# An antibody Fv against a Marinifilum fibronectin type-III domain

A loop tyrosine is the most distinctive residue of this site, and in the starting model both antibody chains close around it. It belongs to the target, a fibronectin type-III domain-containing protein from Marinifilum, of which the sequence shown may be one domain. Every structure and every verdict here comes from computation, not from measured binding.

Target: MKNHWTIISKYMLLILMVCNFSSCDNDDTKELEVEIILNKVSYLEFYDSERYQFSWDVESEEHHDFKYSLLLGTTGDNLEVKAKNLEQKYYDVKELEVGTTYYWQVEVIHRGITKKSHISVYKVYDVNDNSLR

Starting Fv: VH: EVQLVESGGGLVQPGGSLRLSCAASGFTFSDYVIHWVRQAPGKGLEWVARIIPSKGSTNYADSVKGRFTISADTSKNTAYLQMNSLRAEDTAVYYCARSDYDSPYLKLDYWGQGTLVTVSS VL: DIQMTQSPSSLSASVGDRVTITCRASQDINNYLAWYQQKPGKAPKLLIYSADTLESGVPSRFSGSGSGTDFTLTISSLQPEDFATYYCQQVNRKSWTFGQGTKVEIK

Structure prediction before any mutation:
Amino acid sequence: MKNHWTIISKYMLLILMVCNFSSCDNDDTKELEVEIILNKVSYLEFYDSERYQFSWDVESEEHHDFKYSLLLGTTGDNLEVKAKNLEQKYYDVKELEVGTTYYWQVEVIHRGITKKSHISVYKVYDVNDNSLR
Amino acid sequence: EVQLVESGGGLVQPGGSLRLSCAASGFTFSDYVIHWVRQAPGKGLEWVARIIPSKGSTNYADSVKGRFTISADTSKNTAYLQMNSLRAEDTAVYYCARSDYDSPYLKLDYWGQGTLVTVSS
Amino acid sequence: DIQMTQSPSSLSASVGDRVTITCRASQDINNYLAWYQQKPGKAPKLLIYSADTLESGVPSRFSGSGSGTDFTLTISSLQPEDFATYYCQQVNRKSWTFGQGTKVEIK
């Protein structure tokens, strides 16, 4: 009976060599070459309702047709998708809890390749509190 | 043609009351927010109040809270400003103006001609 | 409330001059700012909204810029009909407060 370990090792080496020579330009773990800049969260009183605008900028030498996702949560290690497939570099959230601290992050997406920004923090203050003059 | 026509201005003594009207035409009244803005003689513009006629929601400047009441009658396409406990500093031309409630663009895109209120003994 | 401070309070200029008027908000208002023109005895007229967007029918010599707390109205080449008082207005939250106005007079 021939050595199974020798055959397996031979195929593993061949697979590694094929990947090294034929797929160098197609790395699925490759991040987009962009810089994601998270802006200050902006408050708007739309007459009788509140909106919190999350916005960002993207600096890139090449790709300009990006899609975006906004991730939002109340803990820094459990962010959920709040909005996805955004074409604009902002998203308005209508309901946030006053006194709660939110963690947020933007994911830039181009042709299945993604990059996440750093995580930013926003504490929701009562904008009607005049005690902080 | 959009029109906002203010009426009800006049001479009133301090402590008196006056009701201004803003008659609207040429647009769907329930799609708009109605504002009052005043201008004392030789002075700048001061925002006074707004109402969302479709909802009845109101907001007031601190200078008039408790003394002025904004209201609307959607069946008459008319907003009102009830002014009580008037003071000399309330002397101004009172304009009504509109903003589009169905639009995200916040602006006072049309203004009436104004009506003069003089508070003097 | 958010206080709006215009500078200068008045200026004298000649036809053809470039005129710059500034407006500062006491708190961050993003781009929720409008500019108005008012001539004596007339109601104000909207020029610019969203800090930099020209209202339909307003001449292209008017432009706006800025975001956050510092905003600018520019008239690139002053015309005789532009002698008026100009107001900024924040529309972000609370009372929609105006600046005190800037009077542009003929030199």
């Amino acid at each position: 009976m021939k050595n199974h370990w020798t055959i397996i090792s031979k195929y593993m080496l061949l697979i590694l060599m094929v990947c090294n020579f034929s797929s160098c330009d197609n790395d699925d773990t490759k991040e987009l070459e962009v810089e994601i800049i998270l802006n200050k969260v902006s408050y708007l009183e739309f007459y009788d309702s509140e909106r919190y605008q999350f916005s960002w900028d993207v600096e890139s030498e090449e790709h300009h047709d990006f899609k975006y996702s906004l991730l939002l949560g109340t803990t820094g290690d459990n962010l959920e998708v709040k909005a996805k497939n955004l074409e604009q570099k902002y998203y308005d959230v209508k309901e946030l809890e006053v006194g709660t601290t939110y963690y947020w992050q933007v994911e830039v997406i181009h042709r299945g390749i993604t990059k996440k920004s750093h995580i930013s923090v926003y504490k929701v203050y009562d904008v009607n509190d005049n005690s902080l003059r | 043609e959009v029109q906002l026509v203010e009426s009800g201005g006049g001479l009133v003594q301090p402590g008196g009351s006056l009701r201004l009207s803003c008659a609207a035409s040429g647009f769907t009244f329930s799609d708009y927010v109605i504002h009052w803005v005043r201008q004392a003689p030789g002075k700048g513009l001061e925002w006074v109040a707004r109402i969302i006629p479709s909802k009845g929601s109101t907001n007031y400047a601190d200078s008039v809270k408790g003394r002025f009441t904004i209201s609307a009658d959607t069946s008459k396409n008319t907003a009102y400003l009830q002014m009580n406990s008037l003071r000399a500093e309330d002397t101004a031309v009172y304009y009504c103006a509109r903003s589009d409630y169905d639009s995200p663009y916040l602006k006072l895109d049309y203004w009436g001609q104004g009506t003069l209120v003089t508070v003097s003994s | 409330d958010i206080q709006m401070t215009q500078s200068p309070s008045s200026l004298s200029a000649s036809v053809g001059d470039r005129v710059t008027i500034t407006c500062r908000a006491s708190q961050d208002i993003n781009n929720y700012l409008a500019w108005y023109q008012q001539k004596p005895g007339k109601a104000p007229k909207l020029l610019i909204y969203s800090a930099d967007t020209l209202e339909s029918g307003v001449p292209s010599r008017f432009s706006g810029s800025g975001s956050g707390t510092d905003f600018t109205l520019t008239i690139s080449s002053l015309q005789p009909e532009d002698f008026a008082t100009y107001y900024c207005q924040q529309v972000n939250r609370k009372s929609w407060t105006f600046g005190q106005g800037t009077k542009v007079e003929i030199k």

Numbering is sequential along each chain. The prefixes H: and L: mark the antibody's heavy and light chains, and unprefixed residues belong to the target. Each step alters the template, meaning the best design so far, and is compared with it.

The tyrosine, Y47, initially lies against H:V33, H:R50, H:I52, H:Y101, H:L106 and L:W96, with a hydrogen bond to H:S99. Its neighbor D48 meets H:K55 and H:S57, while the light chain follows the strand from S42 to E45.

## CDR-L1 and the tip of CDR-H3

Step 1. Under L:N31→Y, predicted affinity for the target holds steady. The CDR-L1 asparagine has no lasting contact, whereas the longer tyrosine reaches Q53 and forms a hydrogen bond. That bond brings no evident benefit in this setting, and the template stays.

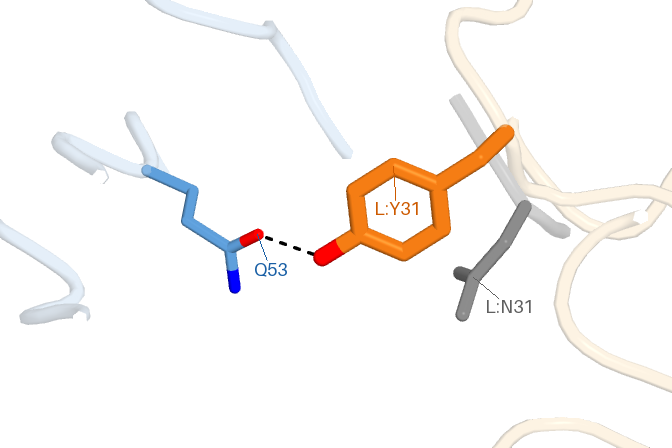
L:N31→Y near Q53, with the old side chain in gray, the new one in orange and target residues in blue. Only one of the repeated predictions is pictured each time, with dashes for its possible hydrogen bonds; the text counts only contacts that most of the models share.

Step 2. With H:S103→L in place, the binder is predicted to underperform the template. The CDR-H3 serine only grazes F46; leucine rests against the ring, but the pose shifts. A plausible reading is that the extra bulk fits only at a cost to the rest of the interface. The serine is retained.

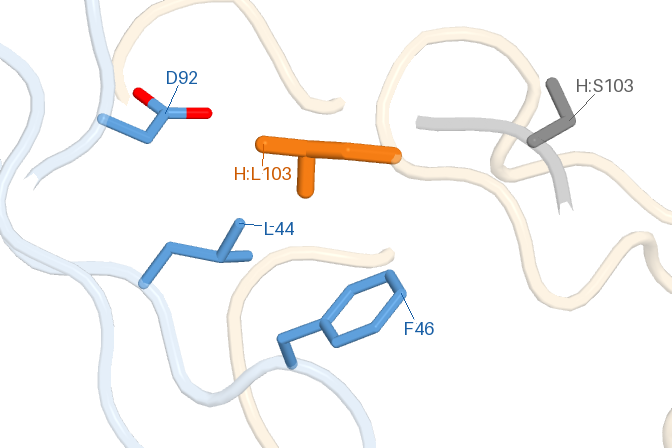
H:S103→L with L44, F46 and D92, the old binder superimposed on the new pose.

Step 3. What is modeled here is H:P104→K + L:Y32→H, and it appears to enhance binding. The CDR-H3 proline scarcely reaches F46, while lysine lies against Y90. In CDR-L1, histidine preserves the tyrosine's contact with L44. H:S103 now meets F46 and hydrogen-bonds to D92, and the H:D100 backbone bonds to Y47. Removing proline may let the loop settle differently, although neither change is tested alone. Both enter the template.

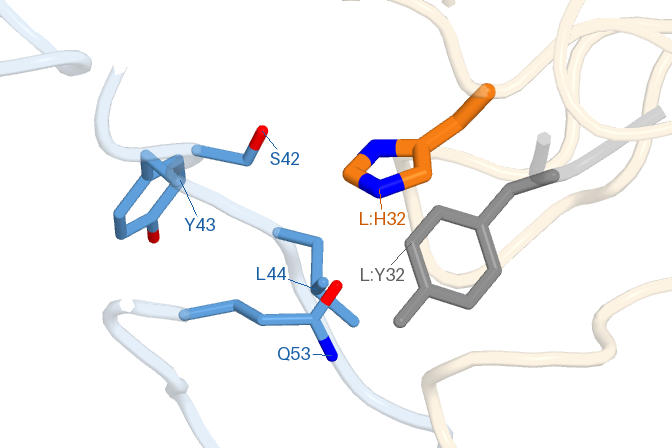
L:Y32→H beside S42, Y43, L44 and Q53.

## Around Y47 and D48

Step 4. Under H:S99→L, computed affinity goes down sharply. Serine, at the base of CDR-H3, hydrogen-bonds to Y47. Leucine is larger and has no hydroxyl to offer, and the variant yields no reliable binding geometry. Crowding and loss of the bond are both possible causes. The change is discarded.

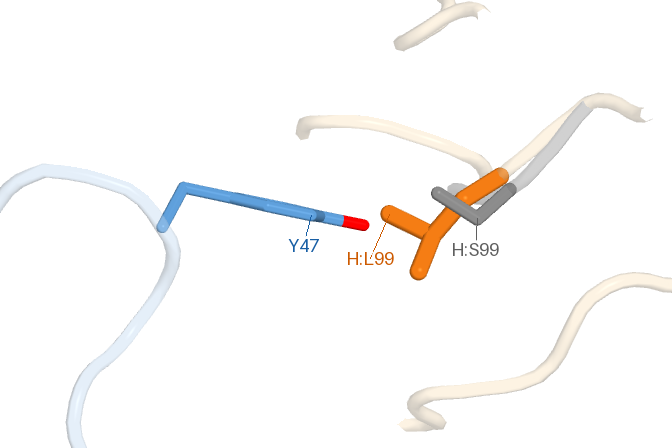
H:S99→L and Y47, with the variant superimposed on the template's pose.

Step 5. With H:I52→R in place, the binder is expected to match the template. The CDR-H2 isoleucine lines the Y47 pocket, but arginine finds no stable partner. H:S57 loses its close fit against D48, and L:R93 picks up V127. The isoleucine contact thus seems dispensable, though the template keeps it.

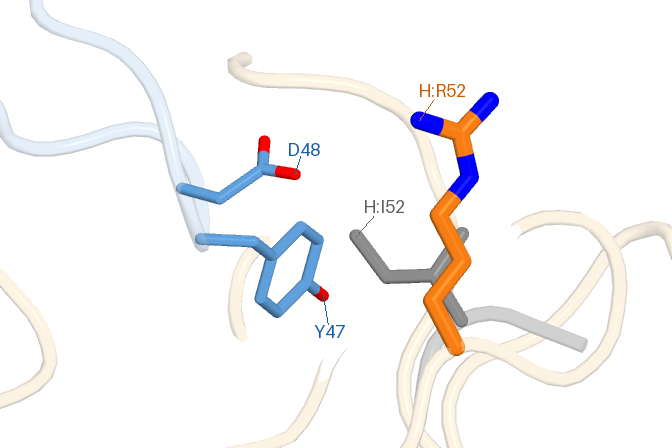
H:I52→R next to Y47 and D48.

Step 6. The model carries H:R50→K + H:Y101→I, and the pair appears to impair binding. Lysine in CDR-H2 still lies along Y47 but lacks the arginine's hydrogen bond to its backbone. Isoleucine in CDR-H3 only brushes F46 and Y47, both of which the tyrosine engages, and L:R93 loses Y43. Either change could be responsible, and neither is kept.

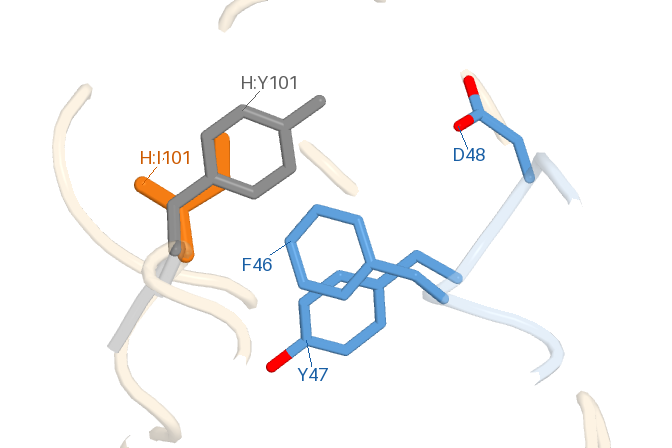
H:Y101→I with F46, Y47 and D48.

Step 7. Under H:D100→G, predicted affinity goes up. This CDR-H3 position bonds to Y47 through its backbone, so the bond survives removal of the side chain. L:H32 gains a hydrogen bond to S42, while H:S57 fits less closely against D48. Glycine may allow a more favorable loop conformation, and it also removes a negative charge near an acidic surface. It joins the template.

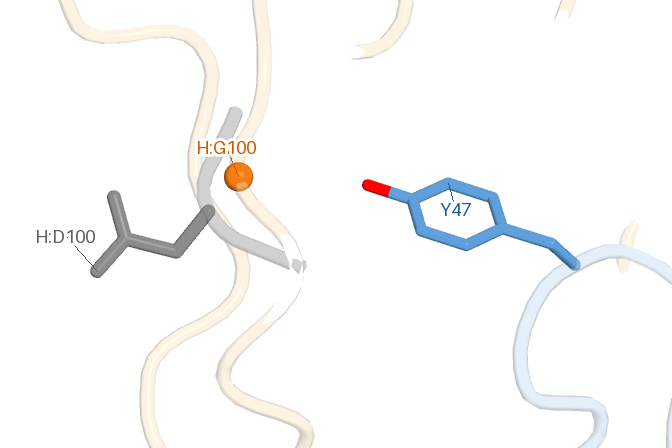
H:D100→G beside Y47.

Step 8. With H:K55→S + L:R93→D in place, the binder is predicted to fall far short of the template. H:K55 in CDR-H2 forms a salt bridge with D48, and L:R93 in CDR-L3 lies across Y43 and E45. The variant cannot be placed on the target with confidence. It loses positive charge at both positions and puts a carboxylate where it could repel E45, but the two effects are not separated. Both changes are dropped.

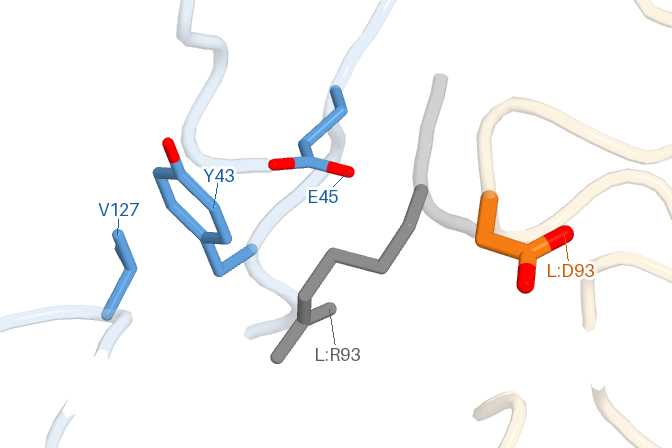
L:R93→D with Y43, E45 and V127.

Step 9. Here the model has H:S99→W, which appears to impair binding severely. Tryptophan gives up the serine's hydrogen bond to Y47 and makes only glancing contact with F46. The H:R50 contact and H:G100 bond with Y47 disappear, as does the bond from H:S57 to D48. Instead, the H:D31 backbone bonds to Y47, and H:I52 and H:K55 press against D48. The large ring probably displaces the target loop from its pocket, and serine stays.

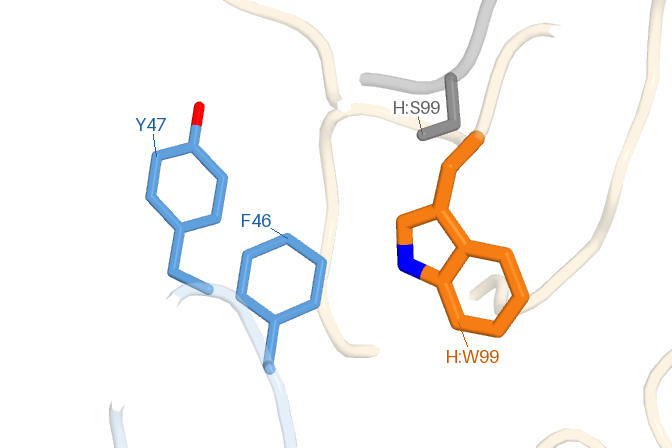
H:S99→W near F46 and Y47.

## CDR-H3 along the aromatic pair

Step 10. Under H:Y101→A + L:D28→E, computed affinity holds steady. Alanine retains only a trace of contact with F46, where tyrosine covers both F46 and Y47. In CDR-L1, the aspartate's salt bridge to K40 dwindles to a faint contact with glutamate. H:L106 leaves L44, and H:S57 closes on D48 again. The contacts do not explain why these losses cost so little. Tolerance of alanine casts some suspicion on H:R50→K in step 6, although isoleucine could have its own drawbacks. The template is unchanged.

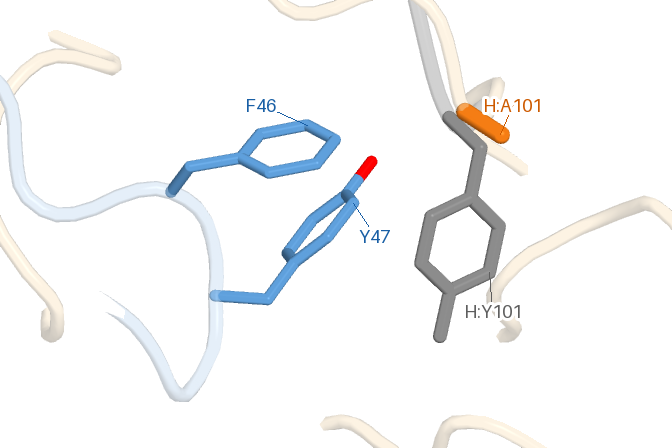
H:Y101→A facing F46 and Y47.

Step 11. With H:G100→S in place, the binder is expected to underperform the template. The backbone bond to Y47 persists and H:S57 fits more closely against D48, but hydrogen bonds vanish between H:D102 and Y90, H:S103 and Q53, and L:H32 and S42. Since serine and aspartate both trail glycine, backbone freedom or lack of bulk explains the preference better than charge alone. Glycine remains.

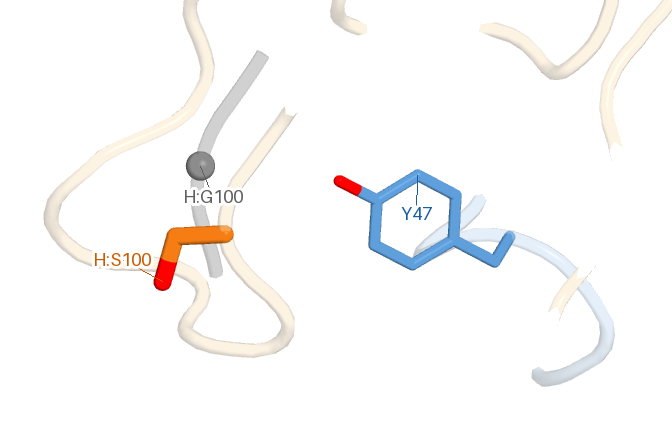
H:G100→S beside Y47.

Step 12. The modeled change is H:S99→V, and it appears to weaken binding greatly. Valine replaces the hydrogen bond to Y47 with a marginal contact. H:G100 and H:L106 also lose their hold on Y47, and the salt bridge from H:K55 to D48 breaks. Even a modest nonpolar replacement fares badly, which suggests that this position needs serine's small size, its hydroxyl or both. The change is set aside.

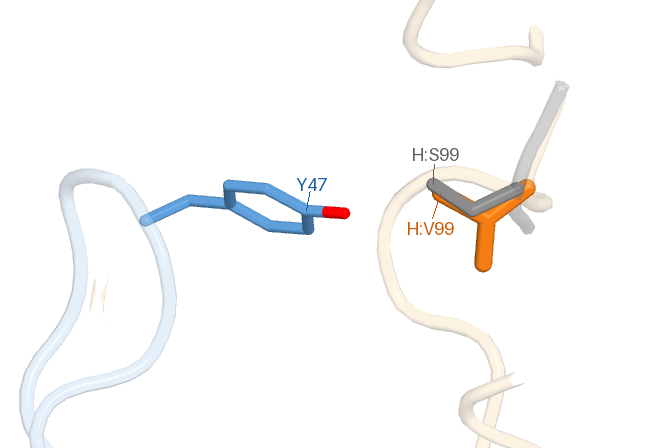
H:S99→V and Y47, with the old binder superimposed on the new pose.

## The acidic residues and the strand face

Step 13. Under H:K55→T, predicted affinity is essentially unchanged. Threonine hardly reaches D48, but H:R50 takes over the lysine's salt bridge, giving up its contact along Y47; H:L106 also leaves L44. This substitution of partners may explain the tolerance. It also points toward L:R93→D as the larger problem in step 8, without establishing it. The template keeps lysine.

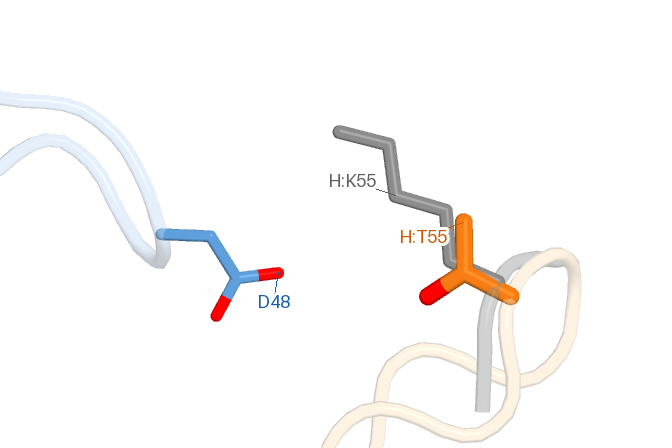
H:K55→T near D48.

Step 14. With L:K94→R in place, the binder is predicted to match the template. Both residues at this CDR-L3 position hydrogen-bond to E45 through the backbone, and arginine turns the lysine's side-chain contact into a salt bridge. Loss of the H:L106 contact with L44 and the L:H32 bond to S42 may offset that gain. The change is not adopted.

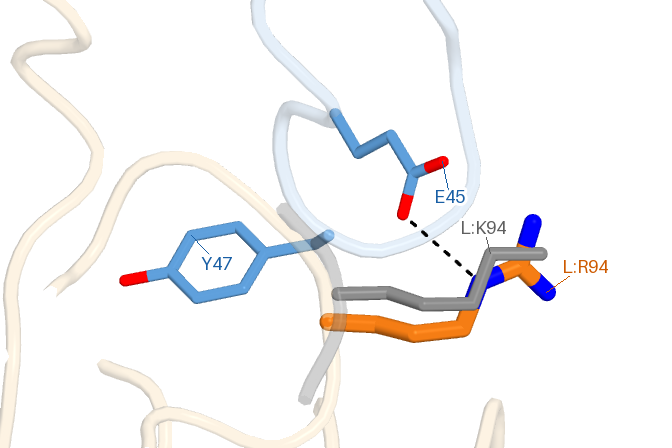
L:K94→R with E45 and Y47.

Step 15. What is modeled in this case is H:L106→G + L:N31→Y, and it appears to enhance binding. Glycine surrenders the CDR-H3 leucine's contacts with L44, F46 and Y47. Tyrosine, replacing an unengaged asparagine, lies over Q53 and S55 and hydrogen-bonds to both. H:D102 settles against Y90 and H:K104 against S55, while L:N30 trades its close fit with S42 for a bond to the K40 backbone. The same tyrosine is neutral in step 1, so any benefit from it probably depends on the glycine or on the intervening changes. Both are carried forward.

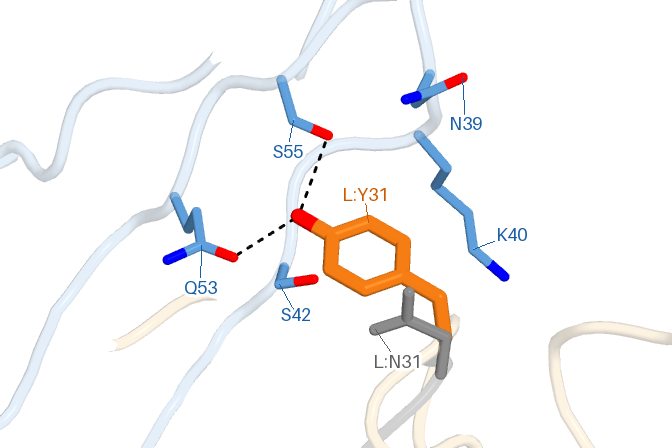
L:N31→Y among N39, K40, S42, Q53 and S55.

Step 16. Under H:S57→Y, computed affinity goes down steeply. The CDR-H2 serine sits against D48 and hydrogen-bonds to it, whereas the tyrosine variant has no dependable modeled pose. Tyrosine also bears a hydroxyl, but holds it much farther out on a ring that probably does not fit here. Serine is retained.

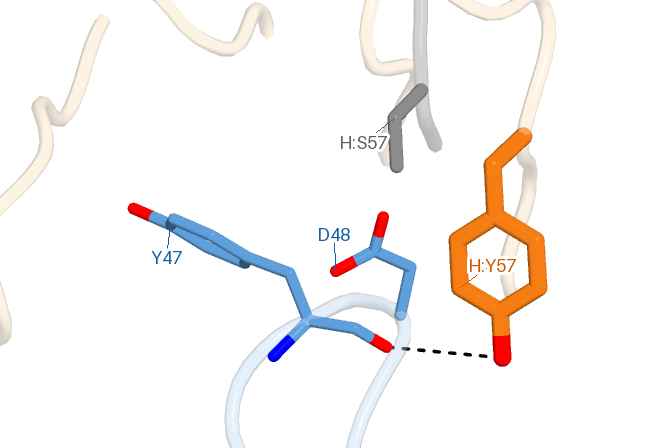
H:S57→Y next to Y47 and D48.

## The assembled interface

The best design is that of step 15, carrying H:D100→G + H:P104→K + H:L106→G + L:N31→Y + L:Y32→H. Its modeled interface is confident, and it is predicted to bind far better than the starting Fv.

Final Fv: VH: EVQLVESGGGLVQPGGSLRLSCAASGFTFSDYVIHWVRQAPGKGLEWVARIIPSKGSTNYADSVKGRFTISADTSKNTAYLQMNSLRAEDTAVYYCARSGYDSKYGKLDYWGQGTLVTVSS VL: DIQMTQSPSSLSASVGDRVTITCRASQDINYHLAWYQQKPGKAPKLLIYSADTLESGVPSRFSGSGSGTDFTLTISSLQPEDFATYYCQQVNRKSWTFGQGTKVEIK

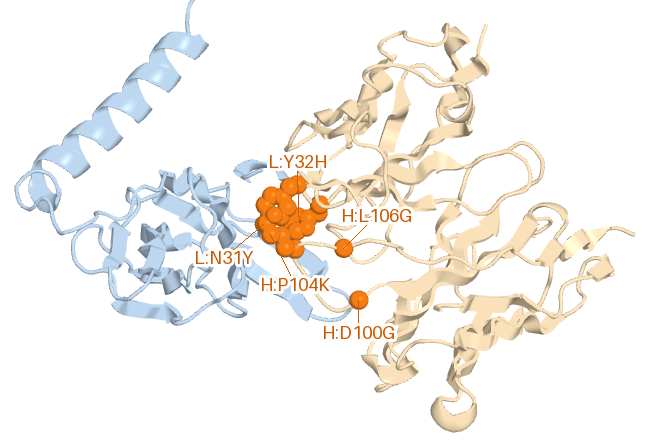
The final complex, with the target in pale blue, the binder in pale orange and side chains that differ from the start as orange spheres.

The predictions favor a pocket for Y47 with a small hydrogen-bonding serine at H:99 and glycine at H:100. H:V33, H:R50, H:I52, H:Y101 and L:W96 line it, though H:I52 and H:Y101 appear replaceable. For D48, the models prefer a compact hydroxyl at H:57, with a nearby positive charge from either H:K55 or H:R50.

Along the strands, the favored design holds Y43 and E45 through L:N92, L:R93 and the backbone of L:K94. It meets S42 and L44 with histidine at L:32, and Q53 and S55 with tyrosine at L:31, accompanied by glycine at H:106. The polar CDR-H3 tip of H:D102, H:S103 and H:K104 spans Q53, Q88, Y90 and D92.

The predictions argue against larger nonpolar residues at H:99, an aromatic ring at H:57, leucine at H:103 and a side chain at H:100. More tentatively, they disfavor lysine at H:50 and an acid at L:93, opposite E45.